# Editing a nanobody against a DUF503 domain-containing protein

The target is a DUF503 domain-containing protein from Spirochaetota.

Target sequence: MFIIIGYVKFFIEEASSLKDRRNIVKSVLRSLKNRFNISLVEWEDGEDFHYGKIGISAICNGRSSVNSLKEKIINFIDSYYPGRICDYSFQIEDIGDFDR

Starting nanobody, numbered sequentially along the chain: QVQLVESGGGLVQAGGSLRLSCAASGATSIIRLVTWFRQAPGKEREFVAAVRLSDGVTTYLPSVKGRFTISRDNAKNTVYLQMSSLKPEDTAVYYCGGSTDPYGLEPRFYDYWGQGTQVTVSS

Predicted starting complex, target first:
């Protein structure tokens, strides 16, 4: 059993305030939550309201499933904001069997 | 195996225009994203404009949007940055970066870099 943990930072050119950034990031979170069975958090990272950052985690039953989910999440964010992904990183942790 | 060469920099008065070129050679088919960065003295390399080669999607730094245009000539394997309404704060060395990853505007995603071309905007 595997855990994926990561973040995505994206560019929000239409934001004009920290309030705008928060509202736009929350809209992205809502759309992701409706599409995927994943845990999401808004990640506040500095005062620049043109950048949004989100934290992401999920449990998968195989390493290939983790890579597929990572690709689907990144593609979904890009379809929402084409060309706006600035930075992203994901780690895969093997958590083995909990009944051991 | 990929080489990128920038050209077209120079000295220009504020309000002027320049066109930068990024010519690619070698195994260029592996490049998915081409991005212009700039670096002023004492500052970190800053994203300016990007074009994704698969679909032509473009992205701009907000301070240059409307003034700069990134474009591509597939026949020449060349990406251009048309810069208009230049300001003294646009003064920097401009670098062309090539990435095999179609995502990521931060410099760490770019494995191929040109030597840079100087742009100086006088007031």

All structures and effects on binding here are a computational model's best guesses, not measurements.

## Step 1: Leu105 to Gln and Arg108 to Tyr

With Leu105 to Gln and Arg108 to Tyr in the binder's CDR3, predicted binding deteriorates sharply versus the starting design. Leu105 originally rests against target Cys86, with backbone hydrogen bonds to Ile85 and Cys86. Arg108 forms a salt bridge with target Asp87, which tyrosine cannot do, and hydrogen-bonds to the Tyr88 backbone. The variant has no reliable pose, so the starting design remains the current lead.

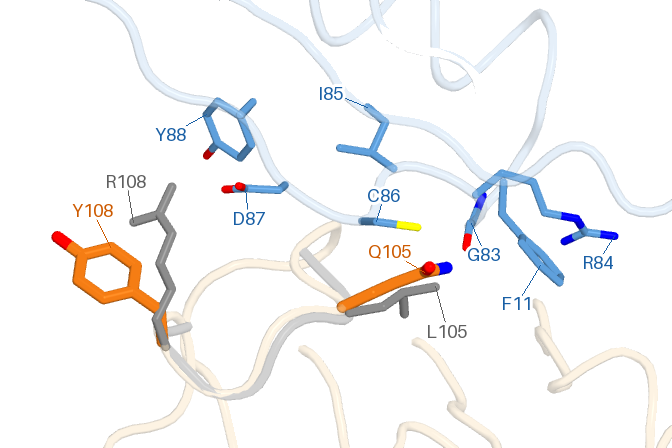
Leu105 to Gln and Arg108 to Tyr near target Cys86, Asp87 and Tyr88, with old side chains gray, new ones orange and target residues blue. The close-ups each come from a single predicted structure, whose polar contacts are dashed; a bond that most other predictions lack is treated as absent in the text.

## Step 2: Leu105 to Gln

On its own, Leu105 to Gln seems to hurt predicted binding. Glutamine keeps the contacts with target Cys86 and adds a hydrogen bond to the Gly83 backbone. However, binder positions 104 and 105 lose their backbone bonds to target Ile85, and binder Thr59 lets go of target Arg84. The new bond apparently does not pay for these losses, and Leu105 stays.

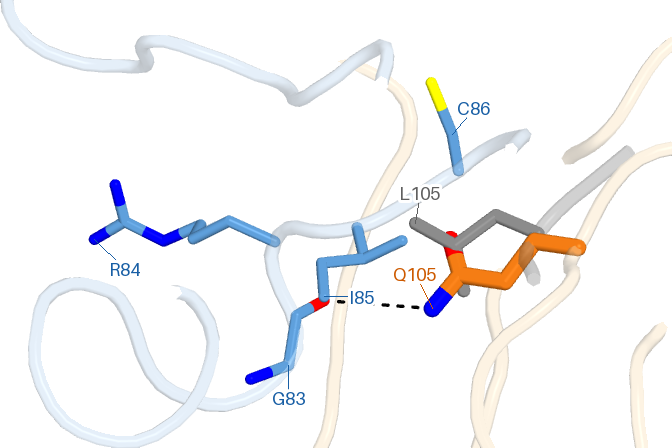
Leu105 to Gln beside target Gly83, Arg84, Ile85 and Cys86.

## Step 3: Val57 to Ile and Tyr103 to Pro

The binder is altered by Val57 to Ile and Tyr103 to Pro, and its modelled grip loosens greatly. In the current lead, Val57 in CDR2 touches target Pro82, while Tyr103 in CDR3 lies across target Ile74, Asp78, Ile85 and Tyr88 and hydrogen-bonds to Asn75. Proline may distort the loop, but the variant cannot be placed with confidence, and either edit could be responsible. Both are dropped.

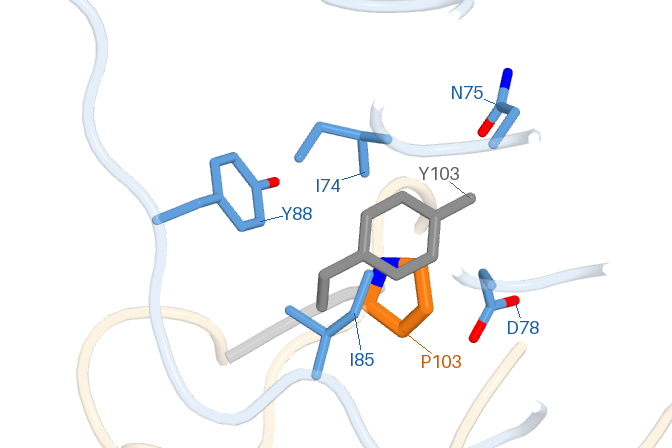
Tyr103 to Pro near target Ile74, Asn75, Asp78, Ile85 and Tyr88.

## Step 4: Thr59 to Gln

Computationally, the binder carrying Thr59 to Gln binds far less favorably than the current lead. This CDR2 threonine hydrogen-bonds to the target's Gly83 backbone and to Arg84, against which it also rests. No dependable complex emerges with glutamine, whose longer side chain may overshoot these partners. Thr59 stays.

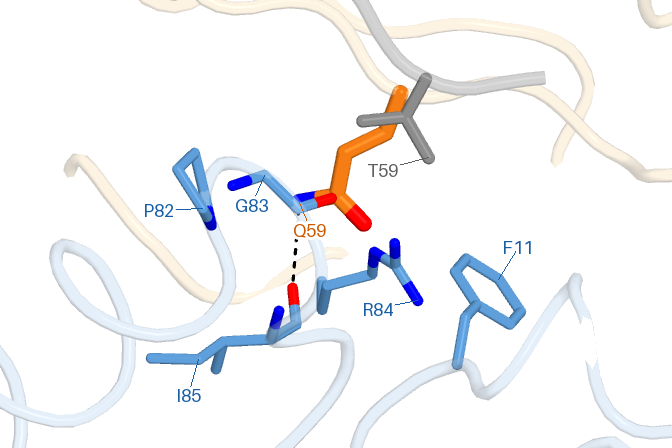
Thr59 to Gln near target Phe11, Gly83 and Arg84.

## Step 5: Thr59 to Asp and Arg108 to Lys

If the binder takes on Thr59 to Asp and Arg108 to Lys, its engagement is expected to be severely impaired. The charges look suitable for target Arg84 and Asp87, respectively. Yet aspartate cannot donate a hydrogen bond as threonine does, and lysine lacks arginine's broad bonding group. The pose is too uncertain to show which loss matters, and neither edit is kept.

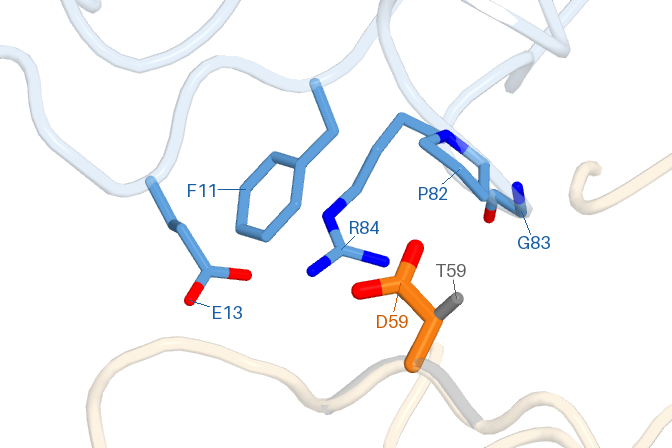
Thr59 to Asp, overlaid on the earlier pose, near target Glu13, Gly83 and Arg84.

## Step 6: Phe109 to Tyr

With Phe109 to Tyr in CDR3, predicted binding deteriorates. The ring still lies against target Asp87 and Tyr88, and it gains hydrogen bonds to Asp87 and the Tyr88 backbone. Elsewhere, binder Thr59 loses target Arg84, and binder Leu105 loses its backbone bond to target Ile85. As in step 2, a local gain seems to unsettle the wider fit, and the edit is dropped.

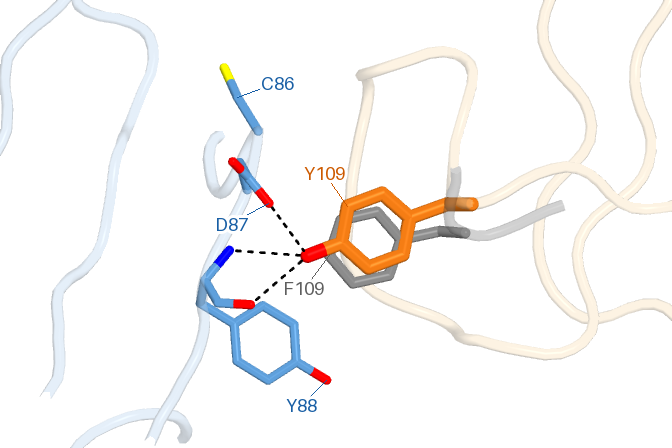
Phe109 to Tyr beside target Cys86, Asp87 and Tyr88.

## Step 7: Glu106 to Trp

Glu106 to Trp in CDR3 seems to help predicted binding. Glutamate forms a salt bridge with target Lys9, but it also sits close to the negatively charged Asp87. Tryptophan gives up the bridge, keeps the backbone bond to target Cys86 and the packing against Cys86 and Asp87, and reaches Phe11 and Tyr51. Binder Leu105 also settles against target Ile85.

Aromatic packing and relief from charge repulsion plausibly outweigh the lost salt bridge. This variant becomes the current lead.

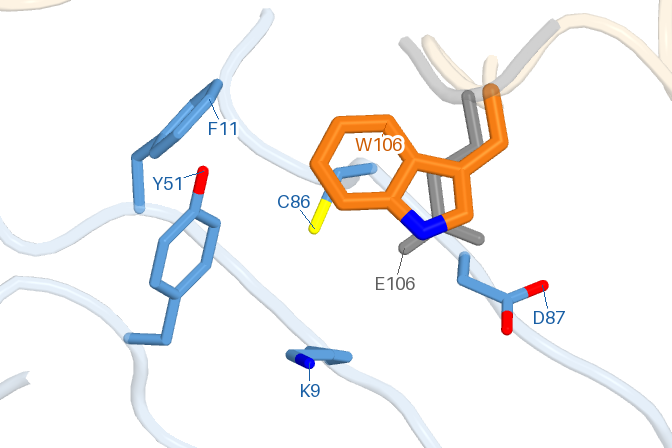
Glu106 to Trp among target Lys9, Phe11, Tyr51, Cys86 and Asp87.

## Step 8: Val57 to His

Changing Val57 to His greatly loosens the binder's modelled grip. Histidine still touches target Pro82, and binder Trp106 even gains contact with target Lys9, so the contacts do not explain the drop. A compact, nonpolar side chain may simply suit proline better. Val57 stays.

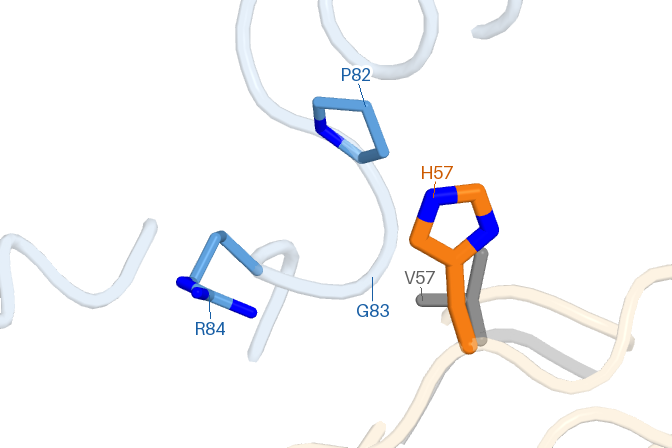
Val57 to His beside target Pro82, Gly83 and Arg84.

## Step 9: Tyr103 to Asn

Computationally, the binder carrying Tyr103 to Asn binds comparably to the current lead. Asparagine retains contact with target Ile85 but loses Ile74, Asp78 and the hydrogen bond to Asn75, while binder Leu105 picks up target Arg84. Despite its broad footprint, the tyrosine ring appears dispensable. The current lead is unchanged.

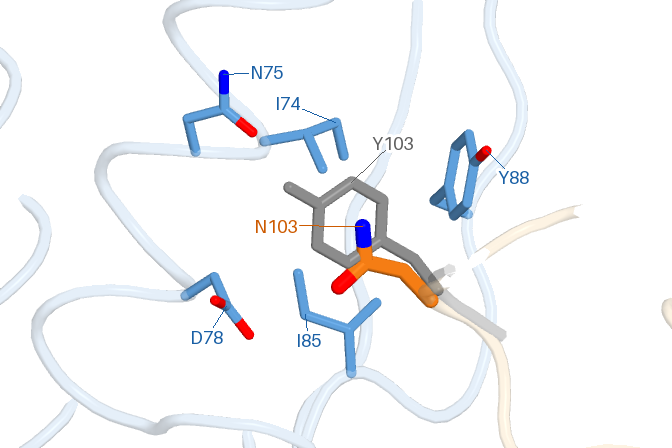
Tyr103 to Asn near target Ile74, Asn75, Asp78 and Ile85.

## Step 10: Asp101 to Ser and Tyr103 to Ser

If the binder takes on Asp101 to Ser and Tyr103 to Ser, its engagement is predicted to be impaired. Asp101 in CDR3 leans on target Tyr88 and hydrogen-bonds to it, whereas Ser101 only grazes it. Ser103 keeps just target Ile85. Shortening both side chains may surrender too much contact, and the pair is dropped.

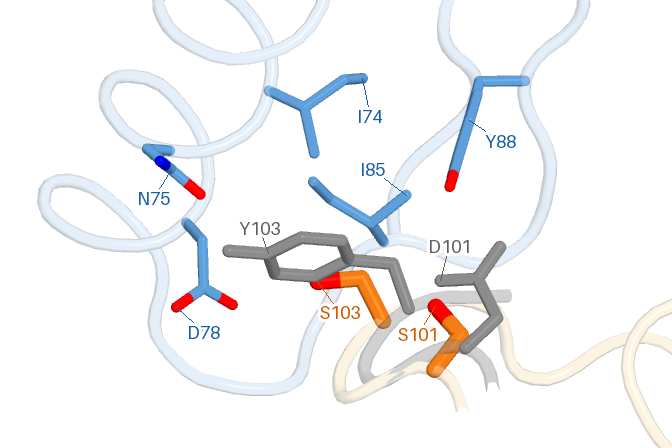
Asp101 to Ser and Tyr103 to Ser near target Ile74, Ile85 and Tyr88.

## Step 11: Asp101 to Thr and Leu105 to Ile

With Asp101 to Thr and Leu105 to Ile, predicted binding deteriorates sharply. In the current lead, Asp101 bonds to target Tyr88, and Leu105 nestles against target Phe11, Ile85 and Cys86. Both replacements branch close to the backbone, which might hinder CDR3's pairing with the target, but there is no trustworthy pose to check this against. Neither is kept.

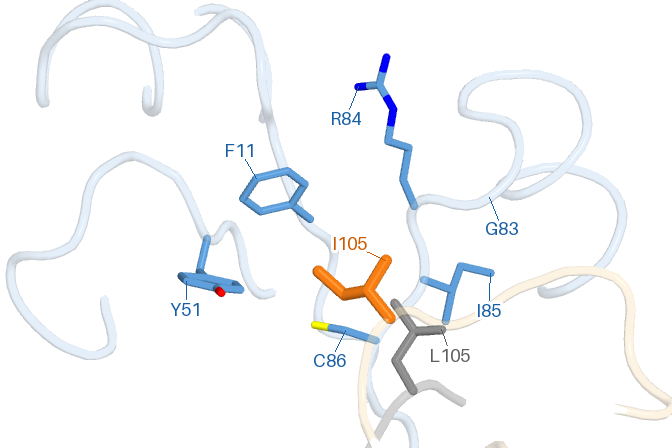
Leu105 to Ile near target Phe11, Tyr51, Ile85 and Cys86.

## Step 12: Asp101 to Glu and Tyr103 to Asn

Together, Asp101 to Glu and Tyr103 to Asn seem to help predicted binding. Glu101 lacks the hydrogen bond to target Tyr88 and only brushes it. Asn103 sits against target Ile74 and Ile85, without tyrosine's contacts to Asn75 and Asp78, and binder Thr59 stops packing against target Arg84.

These thinner contacts do not account for the gain. Since Asn103 alone is neutral in step 9, the comparison points to Glu101, at least alongside Asn103. Both edits join Trp106 in the current lead.

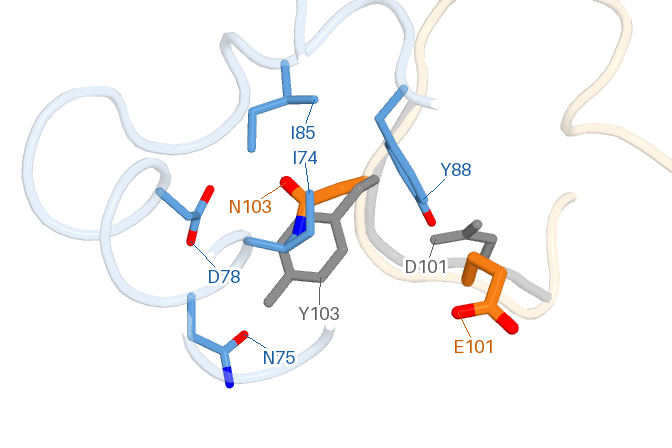
Asp101 to Glu and Tyr103 to Asn near target Ile74, Ile85 and Tyr88.

## Step 13: Thr28 to Ile and Arg32 to Lys

The binder is altered by Thr28 to Ile and Arg32 to Lys, and its modelled grip stays about as it was. Neither CDR1 position has lasting contact with the target before or after, which probably explains the tolerance. The edits are not carried forward.

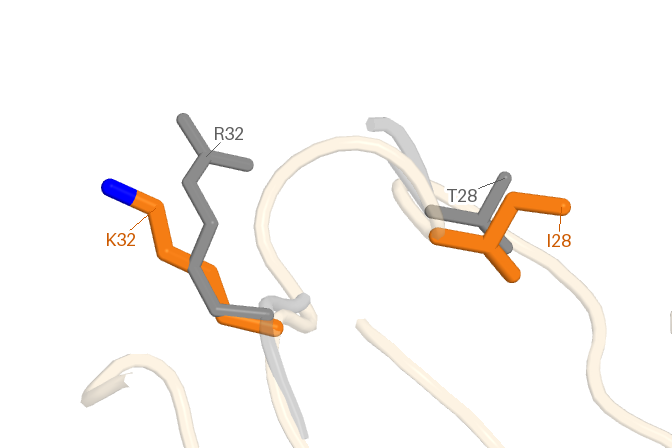
Thr28 to Ile and Arg32 to Lys, with no target residue close enough to draw.

## Step 14: Leu105 to Asp

Computationally, the binder carrying Leu105 to Asp binds far less favorably than the current lead. Leucine lies against target Phe11, Ile85 and Cys86, a nonpolar patch where burying a charge is likely costly. The variant finds no convincing pose, and Leu105 stays.

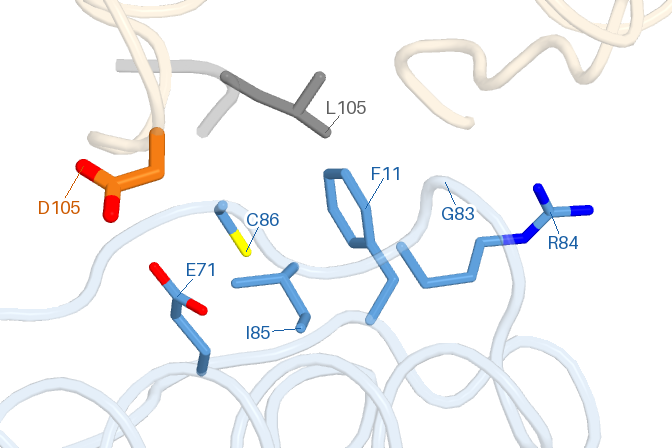
Leu105 to Asp, overlaid on the earlier pose, near target Phe11, Ile85 and Cys86.

## Step 15: Thr28 to Ile and Thr58 to Arg

If the binder takes on Thr28 to Ile and Thr58 to Arg, its engagement is expected to be preserved. Position 28 still has no regular partner. Position 58 in CDR2 hydrogen-bonds to target Arg84 through its backbone, which arginine does too. The current lead stands.

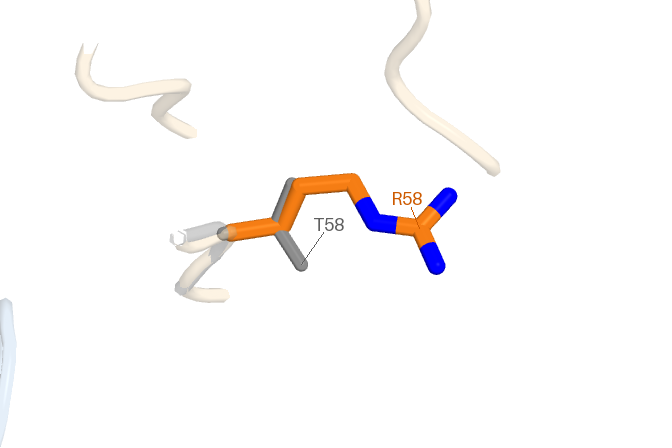
Thr58 to Arg, with no target residue near enough to show.

## Step 16: Leu33 to Ile

With Leu33 to Ile in CDR1, predicted binding holds steady. Neither side chain touches the target consistently, and a new contact between binder Pro62 and target His50 brings no evident benefit. The edit is left out.

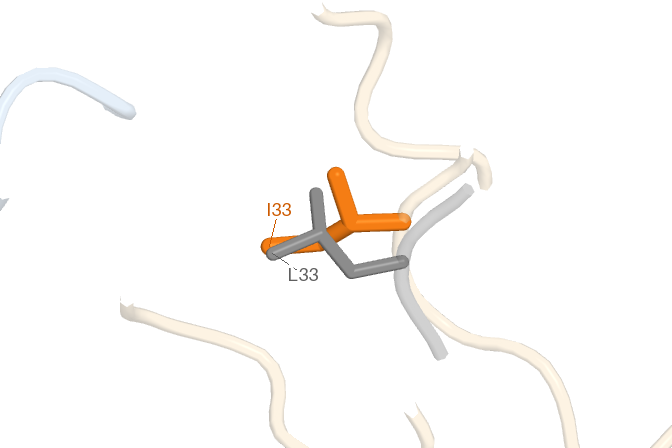
Leu33 to Ile, with no target residue within drawing range.

## Step 17: Thr28 to Ile

Alone, Thr28 to Ile seems not to matter for predicted binding. As in steps 13 and 15, the position makes no stable contact with the target, and the current lead is retained.

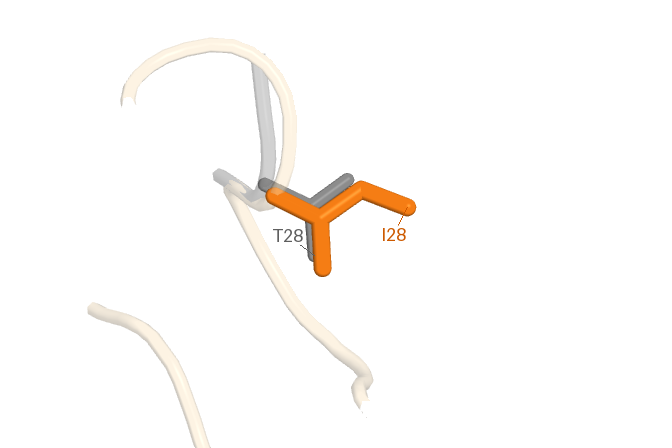
Thr28 to Ile, with no target residue close enough to appear.

## The final design

The best design is that of step 12, carrying Asp101 to Glu, Tyr103 to Asn and Glu106 to Trp. It is predicted to bind far better than the starting nanobody, with a confidently modelled interface.

Final sequence: QVQLVESGGGLVQAGGSLRLSCAASGATSIIRLVTWFRQAPGKEREFVAAVRLSDGVTTYLPSVKGRFTISRDNAKNTVYLQMSSLKPEDTAVYYCGGSTEPNGLWPRFYDYWGQGTQVTVSS

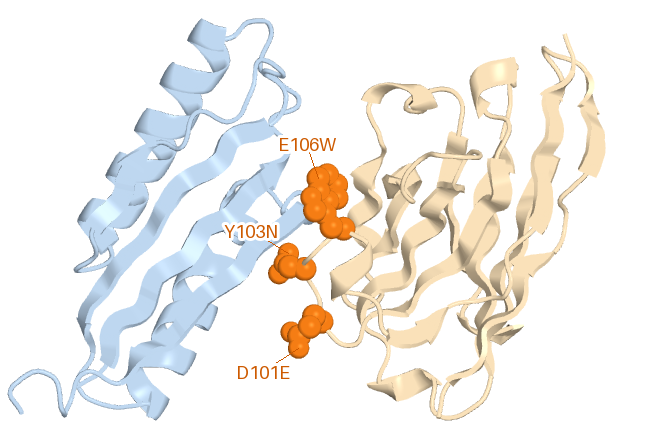
The whole final complex, with the target pale blue, the binder pale orange and the changed side chains as orange spheres.

## What this target wants from a binder

The predictions favor a CDR3 whose backbone, at positions 104 to 106, pairs with target Ile85 and Cys86. They favor leucine at 105 against target Phe11, Ile85 and Cys86, and tryptophan over glutamate at 106, beside target Tyr51 and Asp87. Binder Arg108 and Phe109 supply a positive charge and a nonpolar ring for target Asp87 and Tyr88. Binder Glu101 with Asn103 is also favored, for reasons the contacts leave open.

In CDR2, the predictions favor small side chains facing the target's loop from Pro82 to Arg84: nonpolar Val57 and hydrogen-bonding Thr59. Binder Arg52 and Lys65 form salt bridges with target Asp78 and Glu13, respectively, and framework Phe47 and Pro62 meet target Phe11, though no edit tests these positions.

The changes to avoid in the binder are polar or charged residues at 105, histidine at 57, glutamine at 59 and tyrosine at 109. The edits tried in CDR1 and at position 58 make little predicted difference.